Antibody substitutions against a Streptomyces ricin B lectin domain-containing protein

The target was a ricin B lectin domain-containing protein from Streptomyces.

Target sequence: MSNGVLSTYAATGSYVMVNYYRASGGSLTARLGHERNGTNSWWAYENMSTVPRHYSQQRSLTASCSVIIGKLYTSSGATYATPPVDPC

Starting antibody Fv, with VH and VL each numbered sequentially: VH: QVQLVQSGAEVKKPGSSVKVSCKASGYTSTKLAISWVRQAPGQGLEYLGYIVISENYTNYNEKFKGRVTITADKSTSTAYMELSSLRSEDTAVYYCARFYVRRSPSYGLDVWGQGTMVTVSS VL: DVVMTQSPLSLPVTLGQPASISCRSSQFLLTFLGGNLLNWFQQRPGQSPRRLIYKASNRDSGVPDRFSGSGSGTDFTLKISRVEAEDVGVYYCMQHANILYTFGQGTKLEIK

Structure prediction before any mutation:
Amino acid sequence: MSNGVLSTYAATGSYVMVNYYRASGGSLTARLGHERNGTNSWWAYENMSTVPRHYSQQRSLTASCSVIIGKLYTSSGATYATPPVDPC
Amino acid sequence: QVQLVQSGAEVKKPGSSVKVSCKASGYTSTKLAISWVRQAPGQGLEYLGYIVISENYTNYNEKFKGRVTITADKSTSTAYMELSSLRSEDTAVYYCARFYVRRSPSYGLDVWGQGTMVTVSS
Amino acid sequence: DVVMTQSPLSLPVTLGQPASISCRSSQFLLTFLGGNLLNWFQQRPGQSPRRLIYKASNRDSGVPDRFSGSGSGTDFTLKISRVEAEDVGVYYCMQHANILYTFGQGTKLEIK
């Protein structure tokens, strides 16, 4: 992802935060999300056209020690993913 | 003080497959991922993909998707990389390297295997 | 893909003199918590790569003080304050921000 960096933080077996630190680029409509055990979960689409800017979403999940992948999904259909993180 | 020990050198014909093993020892309780990196003679490093051993979670470089398969045997702490439909340009030293999976972005590839030379020649 | 561009690609250095290697990322690597997702590796002739620097500026255990890393965002530098004979090899930067890690082309350090 050339216009910024996507990162994931997780803790307590149940907390996840997905961050997109966008440094450049034009119009973008996208949603942050995550994957655990092959299941994607997404927040709502948001306008990420403002740069530079930190876009972030966080939530509590059912407790599990399975790895979590942070994701960004653009309205044009592109998917970007972080390396895995351990919520435990 | 983790060690990664790889299987021995291989000579293969075009169109065949190769499977390289990487055994981890000295492994701690932190979640372990094994990455695969290759280096053609006189060239730089190219990332192939990784596996999180405890969960069999894999991810692949799109360039190699469909030809590379990464698997693991948790009971022996061994990861495997299989590359199919071999071509002469796949001739390279294949390395395994580790990273630990942590709560935040982790900094990886701190321990490397000794490398496995794979030669593809007709 | 994140492109990592190193310069120079060949670096002949006189023993005891400083060396400097630049790495530029096509992607911004600084995270919210202040971590630059960039590592430096050394590959001595005939050996596996060895990590020298993580988080752009942190030396790994056992790496001599003469190695230092600096930079942030997209521009990073590895410095060797006094080159020794054992420093001969190829140096790579690597980004760790994307699920798919990518390396720079390598910088071959040689003694003049």
């Amino acid at each position: 992802m050339s216009n910024g960096v996507l990162s994931t933080y997780a803790a307590t077996g149940s907390y996840v935060m997905v961050n997109y630190y966008r440094a450049s680029g034009g119009s973008l409509t996208a949603r942050l999300g995550h994957e655990r055990n092959g299941t994607n979960s997404w927040w709502a689409y948001e306008n990420m056209s403002t740069v530079p800017r930190h876009y972030s979403q966080q939530r509590s999940l059912t407790a599990s020690c399975s790895v979590i992948i942070g994701k960004l999904y653009t309205s044009s259909g592109a998917t970007y993913a972080t390396p895995p993180v351990d919520p435990c | 003080q983790v060690q990664l020990v790889q299987s021995g050198a291989e000579v293969k014909k075009p169109g065949s497959s190769v499977k390289v093993s990487c055994k981890a020892s000295g492994y701690t309780s932190t979640k372990l991922a094994i990455s695969w990196v290759r280096q053609a003679p006189g060239q730089g490093l190219e990332y192939l993909g990784y596996i999180v051993i405890s969960e069999n979670y894999t991810n692949y470089n799109e360039k190699f998707k469909g030809r590379v398969t990464i698997t693991a045997d948790k009971s022996t702490s061994t990861a495997y990389m299989e590359l199919s439909s071999l071509r002469s340009e796949d001739t390279a030293v294949y390395y395994c390297a580790r990273f630990y999976v942590r709560r935040s972005p982790s900094y990886g590839l701190d321990v490397w295997g000794q490398g496995t030379m794979v030669t593809v020649s007709s | 893909d994140v492109v990592m561009t190193q310069s120079p690609l060949s670096l002949p250095v006189t023993l005891g003199q400083p060396a400097s290697i630049s790495c530029r990322s096509s992607q911004f690597l600084l995270t919210f918590l202040g971590g630059n997702l960039l590592n430096w590796f050394q590959q001595r002739p005939g050996q596996s790569p060895r990590r020298l620097i993580y988080k752009a500026s942190n030396r790994d255990s056992g790496v001599p003080d003469r190695f230092s890393g600096s930079g942030s965002g997209t521009d990073f530098t590895l410095k060797i304050s006094r080159v020794e004979a054992e420093d001969v090899g190829v140096y790579y930067c690597m980004q760790h921000a994307n699920i798919l890690y990518t390396f720079g082309q390598g910088t071959k350090l040689e003694i003049k």

All structures and binding effects described here were inferred by computation, and none was observed experimentally.

The first trial changed VL Leu37 to Ile, at a CDR-L1 position with no steady target contact. Predicted affinity stayed about the same, and the starting design remained the current lead. Isoleucine made no lasting contact either, so moving the side chain's branch point probably mattered little.

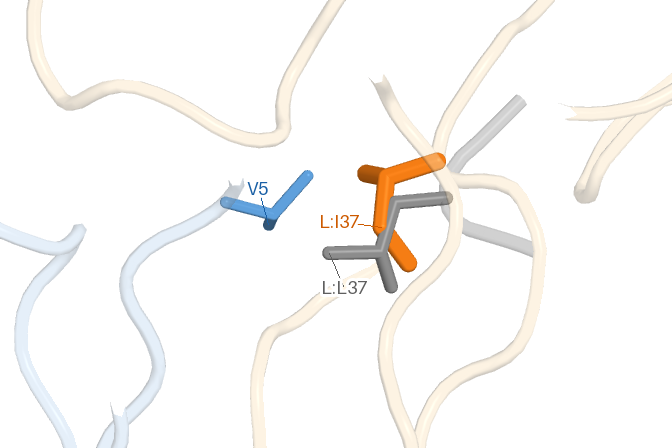
VL Leu37 to Ile near target Val5, with the old side chain gray, the new one orange and the target blue. Throughout, dashed lines are the polar contacts of just the one model drawn; only those that persist from model to model count as bonds in the text.

Next came VH Arg103 to Tyr in CDR-H3. The arginine shared a backbone hydrogen bond with target Ala10 and also bonded to the backbone of target Cys88. The substitution was predicted to weaken binding. Tyrosine could not be placed reliably, but a long, positively charged side chain plausibly suited the target's C-terminus better than a ring.

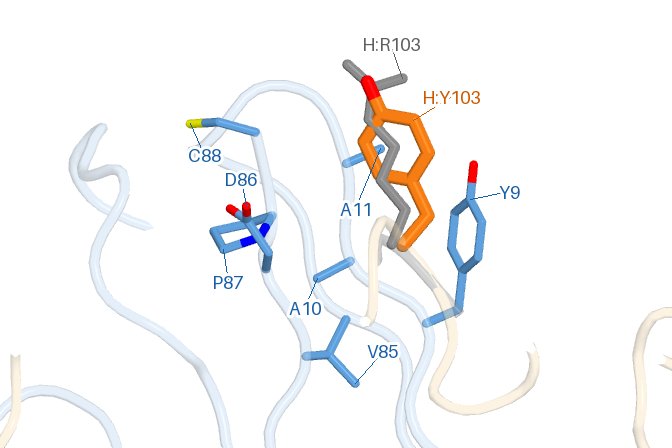
VH Arg103 to Tyr, with target Tyr9, Ala10 and Cys88.

Also in CDR-H3, VH Val101, which rested against target Pro84, Val85 and Asp86, was changed to His. The predicted effect was neutral. Histidine kept the Val85 contact and formed a backbone hydrogen bond with Asp86, but VH Lys31 lost its salt bridge to that aspartate. Gains and losses may have cancelled.

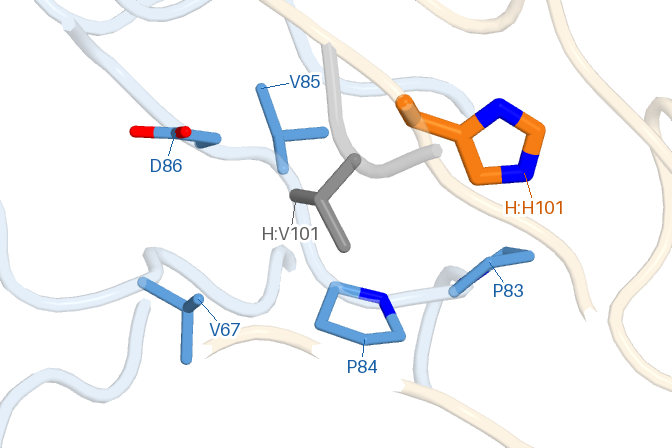
VH Val101 to His, with target Pro84, Val85 and Asp86.

The fourth trial changed VL Leu37, which lacked a steady partner, to Tyr. Binding was predicted to be essentially unchanged. The larger ring reached target Val5, apparently adding little.

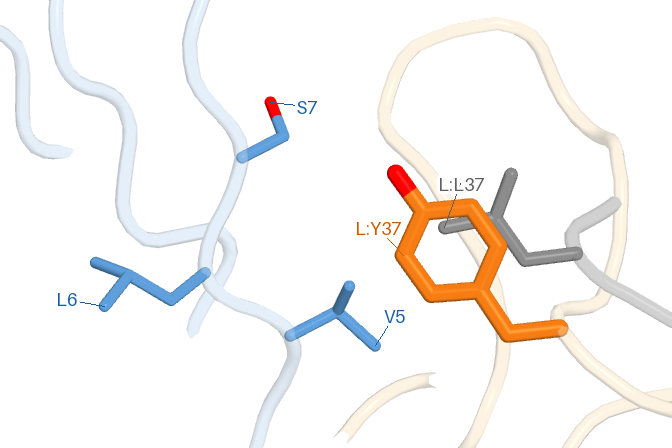
VL Leu37 to Tyr, with target Val5, Leu6 and Ser7.

VL Phe32 to Ile altered a CDR-L1 residue that lay against target Tyr21 and hydrogen-bonded to it through its own backbone. Predicted affinity held level. Isoleucine preserved both interactions and reached target His54, suggesting that an aliphatic side chain could stand in for the ring.

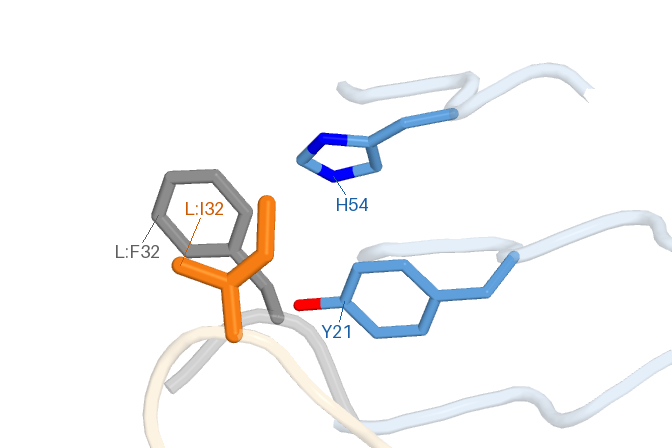
VL Phe32 to Ile, with target Tyr21 and His54.

The sixth trial changed VH Lys31 to Asp in CDR-H1. The lysine formed a salt bridge with target Asp86 and a hydrogen bond to the backbone of target Cys65. Predicted affinity fell sharply. The aspartate's position was uncertain, but reversing the charge probably turned attraction to Asp86 into repulsion.

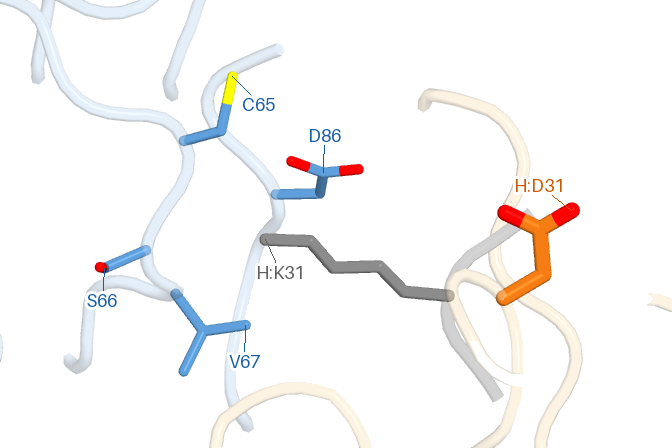
VH Lys31 to Asp, overlaid on the earlier design's pose, with target Cys65 and Asp86.

VH Arg102 to Ile followed, at a CDR-H3 residue whose backbone hydrogen-bonded to that of target Asp86. This was expected to reduce affinity. No dependable geometry emerged, and since isoleucine could in principle make the same backbone bond, the contacts left the loss unexplained.

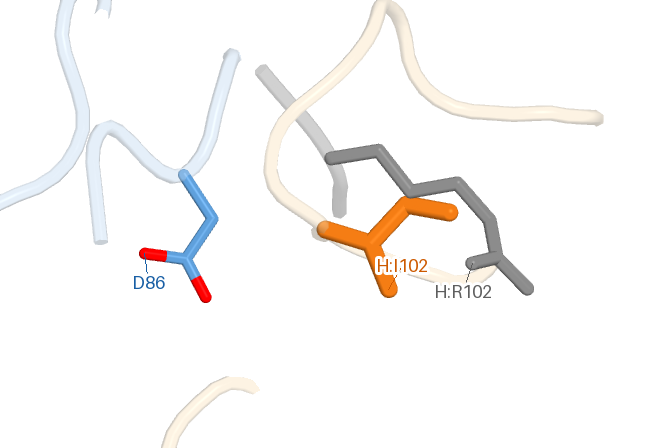
VH Arg102 to Ile, with target Asp86.

In CDR-L1, VL Leu30 only grazed target Val5 and Tyr21 before it was changed to Tyr. No real change in binding was predicted. Tyrosine brushed the same residues, consistent with a peripheral position.

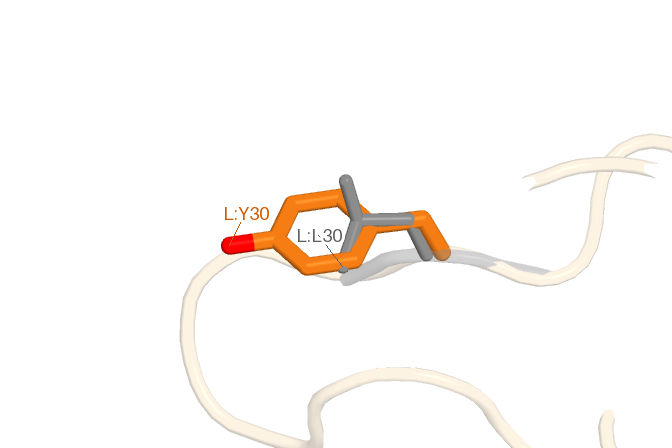
VL Leu30 to Tyr, with no target residue close enough to draw.

The ninth trial changed VL Gln27 to Leu in CDR-L1. Glutamine touched target Met1, Ser2 and Gly4 and hydrogen-bonded to the Gly4 backbone. The predicted effect was negligible. Leucine lay along target Ser2 through Val5, while VL Asn98 gained a hydrogen bond to the target Met1 backbone, perhaps compensating for the lost amide.

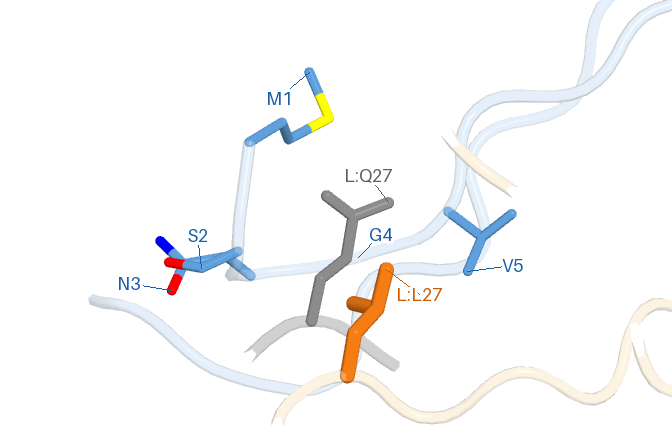
VL Gln27 to Leu, with target Met1 through Val5.

VH Val101 to Leu returned to the valine beside target Pro84, Val85 and Asp86. The substitution was predicted to strengthen binding, and this variant became the current lead. Leucine kept Pro84 and traded the other contacts for target Val67. Its longer nonpolar side chain probably bridged these hydrophobic residues, which neither valine nor histidine had done.

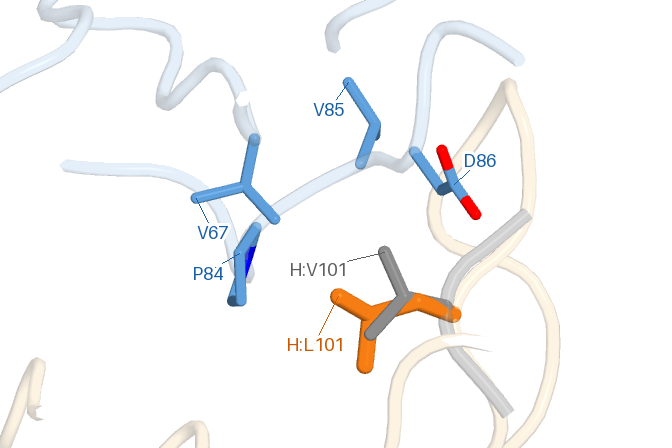
VH Val101 to Leu, with target Val67 and Pro84 through Asp86.

The next trial combined VL Asn98 to Thr with VL Tyr101 to Phe in CDR-L3. In the current lead, the old residues only skimmed target Met1 and Pro83, respectively. Predicted affinity rose, and both substitutions were carried forward. Phenylalanine settled against Pro83, while threonine touched it lightly. Removing the tyrosine hydroxyl may have improved the ring's fit against proline, although neither substitution was tested alone.

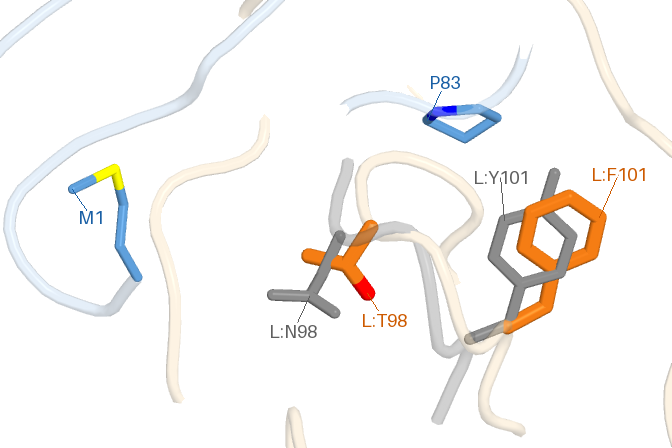
VL Asn98 to Thr and VL Tyr101 to Phe, with target Met1 and Pro83.

VL Thr31 to Arg replaced a CDR-L1 residue lying against Val5 and Ser7 on a target strand. The predicted effect was strongly negative. Arginine retained only Val5, and VL Gln27 lost its packing against target Met1 and Ser2. The long, charged side chain may have shifted the loop.

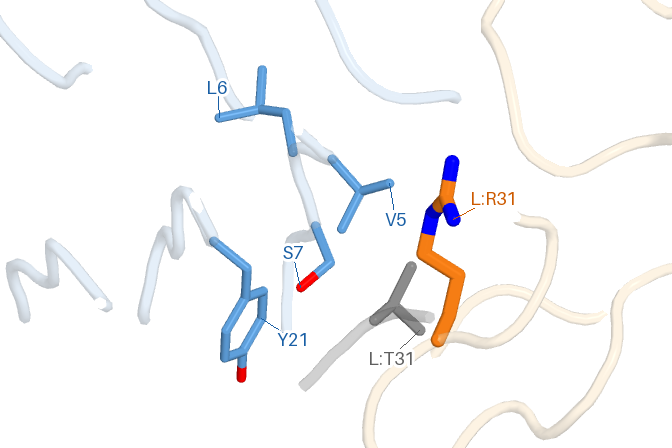
VL Thr31 to Arg, with target Val5, Ser7 and Tyr21.

The thirteenth trial paired VL Gln27 to Phe with VL Ile99 to Tyr. Glutamine touched target Met1 and Ser2 and hydrogen-bonded to the Met1 backbone, while the CDR-L3 isoleucine rested on target Ala81 and Thr82. Together the substitutions were predicted to diminish binding. Phenylalanine kept the packing without the hydrogen bond, tyrosine made only glancing contacts, and VL Phe101 lost its packing against target Pro83. Either substitution could have been responsible.

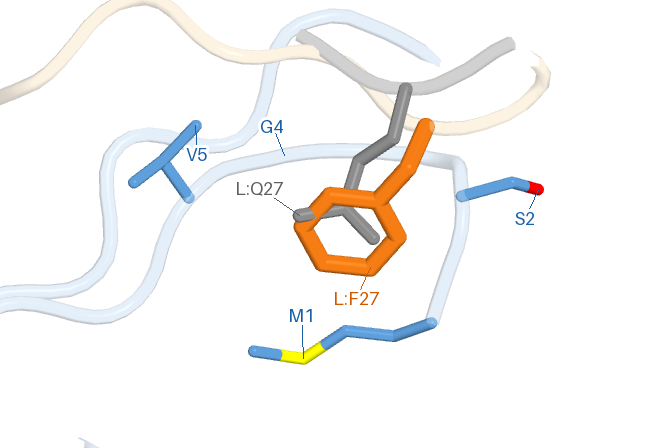
VL Gln27 to Phe, with target Met1, Ser2, Gly4 and Val5.

VH Glu55 to Ser and VL Phe32 to Ser also came together. The CDR-H2 glutamate contacted target Val67, and the phenylalanine now lay against target Met17, Asn19 and His54. The pair was expected to reduce affinity greatly. VH Ser55 scarcely reached Val67, and VH Leu101 lost that contact, while VL Ser32 touched and hydrogen-bonded to target Tyr21. The short serines probably covered too little surface, though their effects could not be separated.

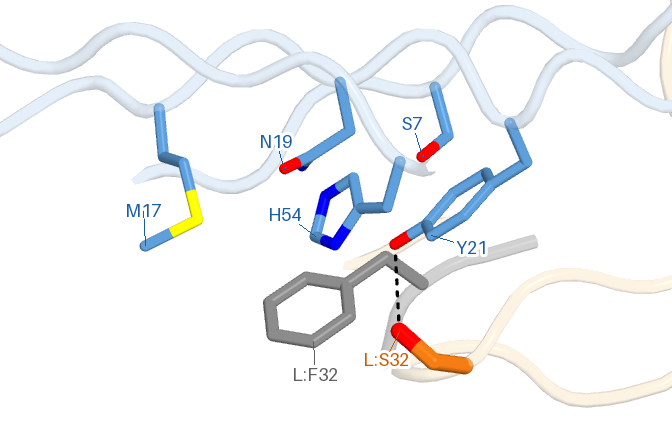
VL Phe32 to Ser, with target Met17, Asn19, Tyr21 and His54.

The fifteenth trial changed VL Gly35 to Glu, at a CDR-L1 position without a steady target contact. It was predicted to boost binding substantially, and the variant became the current lead. Glutamate merely brushed target Tyr9, so direct contact did not explain the gain. Elsewhere, VH Glu55 and VL Gln27 regained hydrogen bonds to the backbones of target Val67 and Gly4, respectively. Replacing a flexible glycine may have steadied the loop.

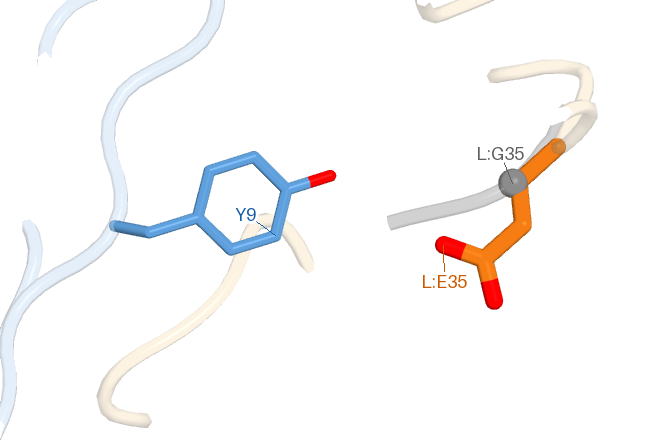
VL Gly35 to Glu, with target Tyr9.

VL Phe28 to Ser changed a CDR-L1 residue that lay across target Gly4, Tyr21 and Ala23 and shared a backbone hydrogen bond with target Ser2. Predicted affinity fell steeply. Serine made only a faint contact with target Val5, suggesting that the ring had anchored this end of the loop.

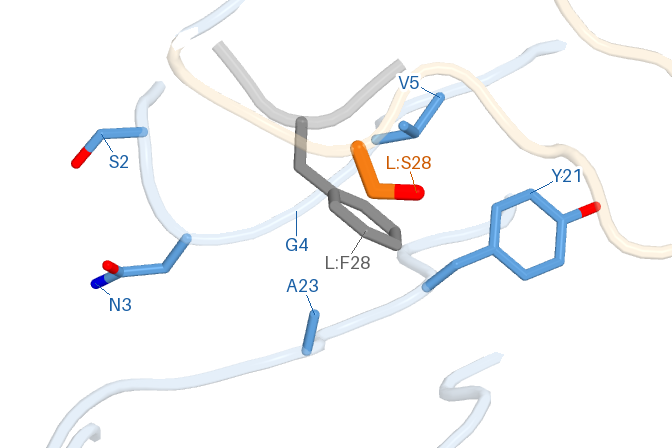
VL Phe28 to Ser, with target Ser2, Gly4, Tyr21 and Ala23.

VL Thr98 to Trp replaced a CDR-L3 residue in light contact with target Ala81 and Pro83. This was predicted to weaken binding markedly. Tryptophan pressed against target Gly4, Val5, Leu6 and Tyr80, while VL Gln27 lost its hydrogen bond to Gly4. Despite the added contacts, its bulk probably disturbed the surrounding fit.

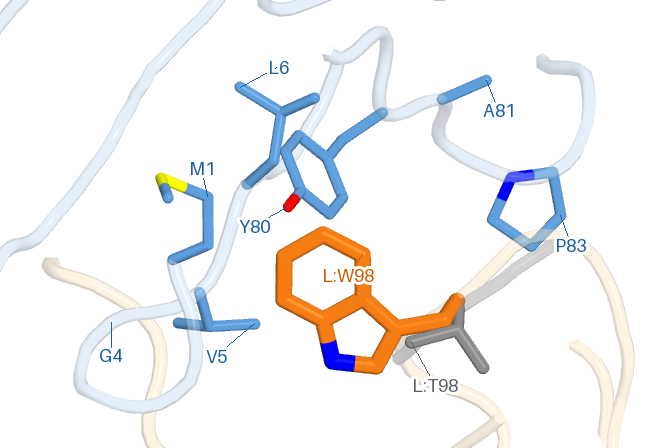
VL Thr98 to Trp, with target Gly4, Val5, Leu6 and Tyr80.

The best design overall carried VH Val101 to Leu, VL Gly35 to Glu, VL Asn98 to Thr and VL Tyr101 to Phe. Its interface was modelled with confidence, and it was predicted to bind far better than the start.

Final sequence: VH: QVQLVQSGAEVKKPGSSVKVSCKASGYTSTKLAISWVRQAPGQGLEYLGYIVISENYTNYNEKFKGRVTITADKSTSTAYMELSSLRSEDTAVYYCARFYLRRSPSYGLDVWGQGTMVTVSS VL: DVVMTQSPLSLPVTLGQPASISCRSSQFLLTFLGENLLNWFQQRPGQSPRRLIYKASNRDSGVPDRFSGSGSGTDFTLKISRVEAEDVGVYYCMQHATILFTFGQGTKLEIK

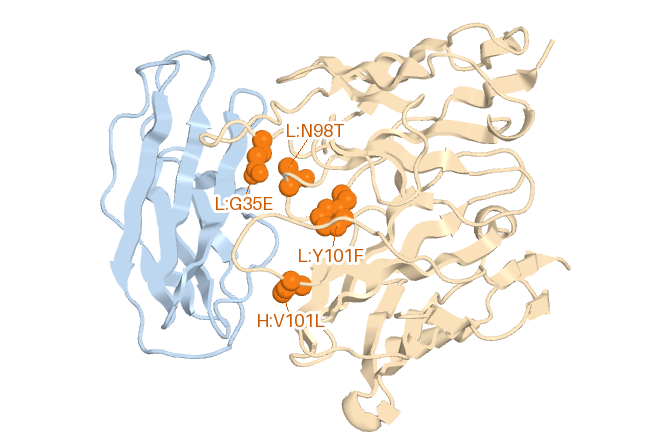
The final complex, with the target pale blue, the antibody pale orange and the substituted side chains as orange spheres.

Around the target's C-terminal loop, the predictions favored a positive charge at VH position 31 facing target Asp86, and arginine at VH positions 102 and 103. They also favored nonpolar cover, with VH Leu101 spanning target Val67 and Pro84, and VH Tyr50, Tyr57 and Tyr107 surrounding that proline. VL Phe101 against target Pro83 was preferred in combination with the small VL Thr98.

Along the target's N-terminal strands, the predictions favored the ring of VL Phe28 against target Tyr21 and Ala23, a compact VL Thr31, and glutamate over glycine at VL position 35. Either phenylalanine or isoleucine served at VL position 32, while VL positions 30 and 37 tolerated the substitutions tried.

The predictions argued most strongly against a negative charge at VH position 31, serine at VL position 28, arginine at VL position 31 and tryptophan at VL position 98. They also disfavored shrinking VH Glu55 and VL Phe32 together, or placing rings at both VL positions 27 and 99.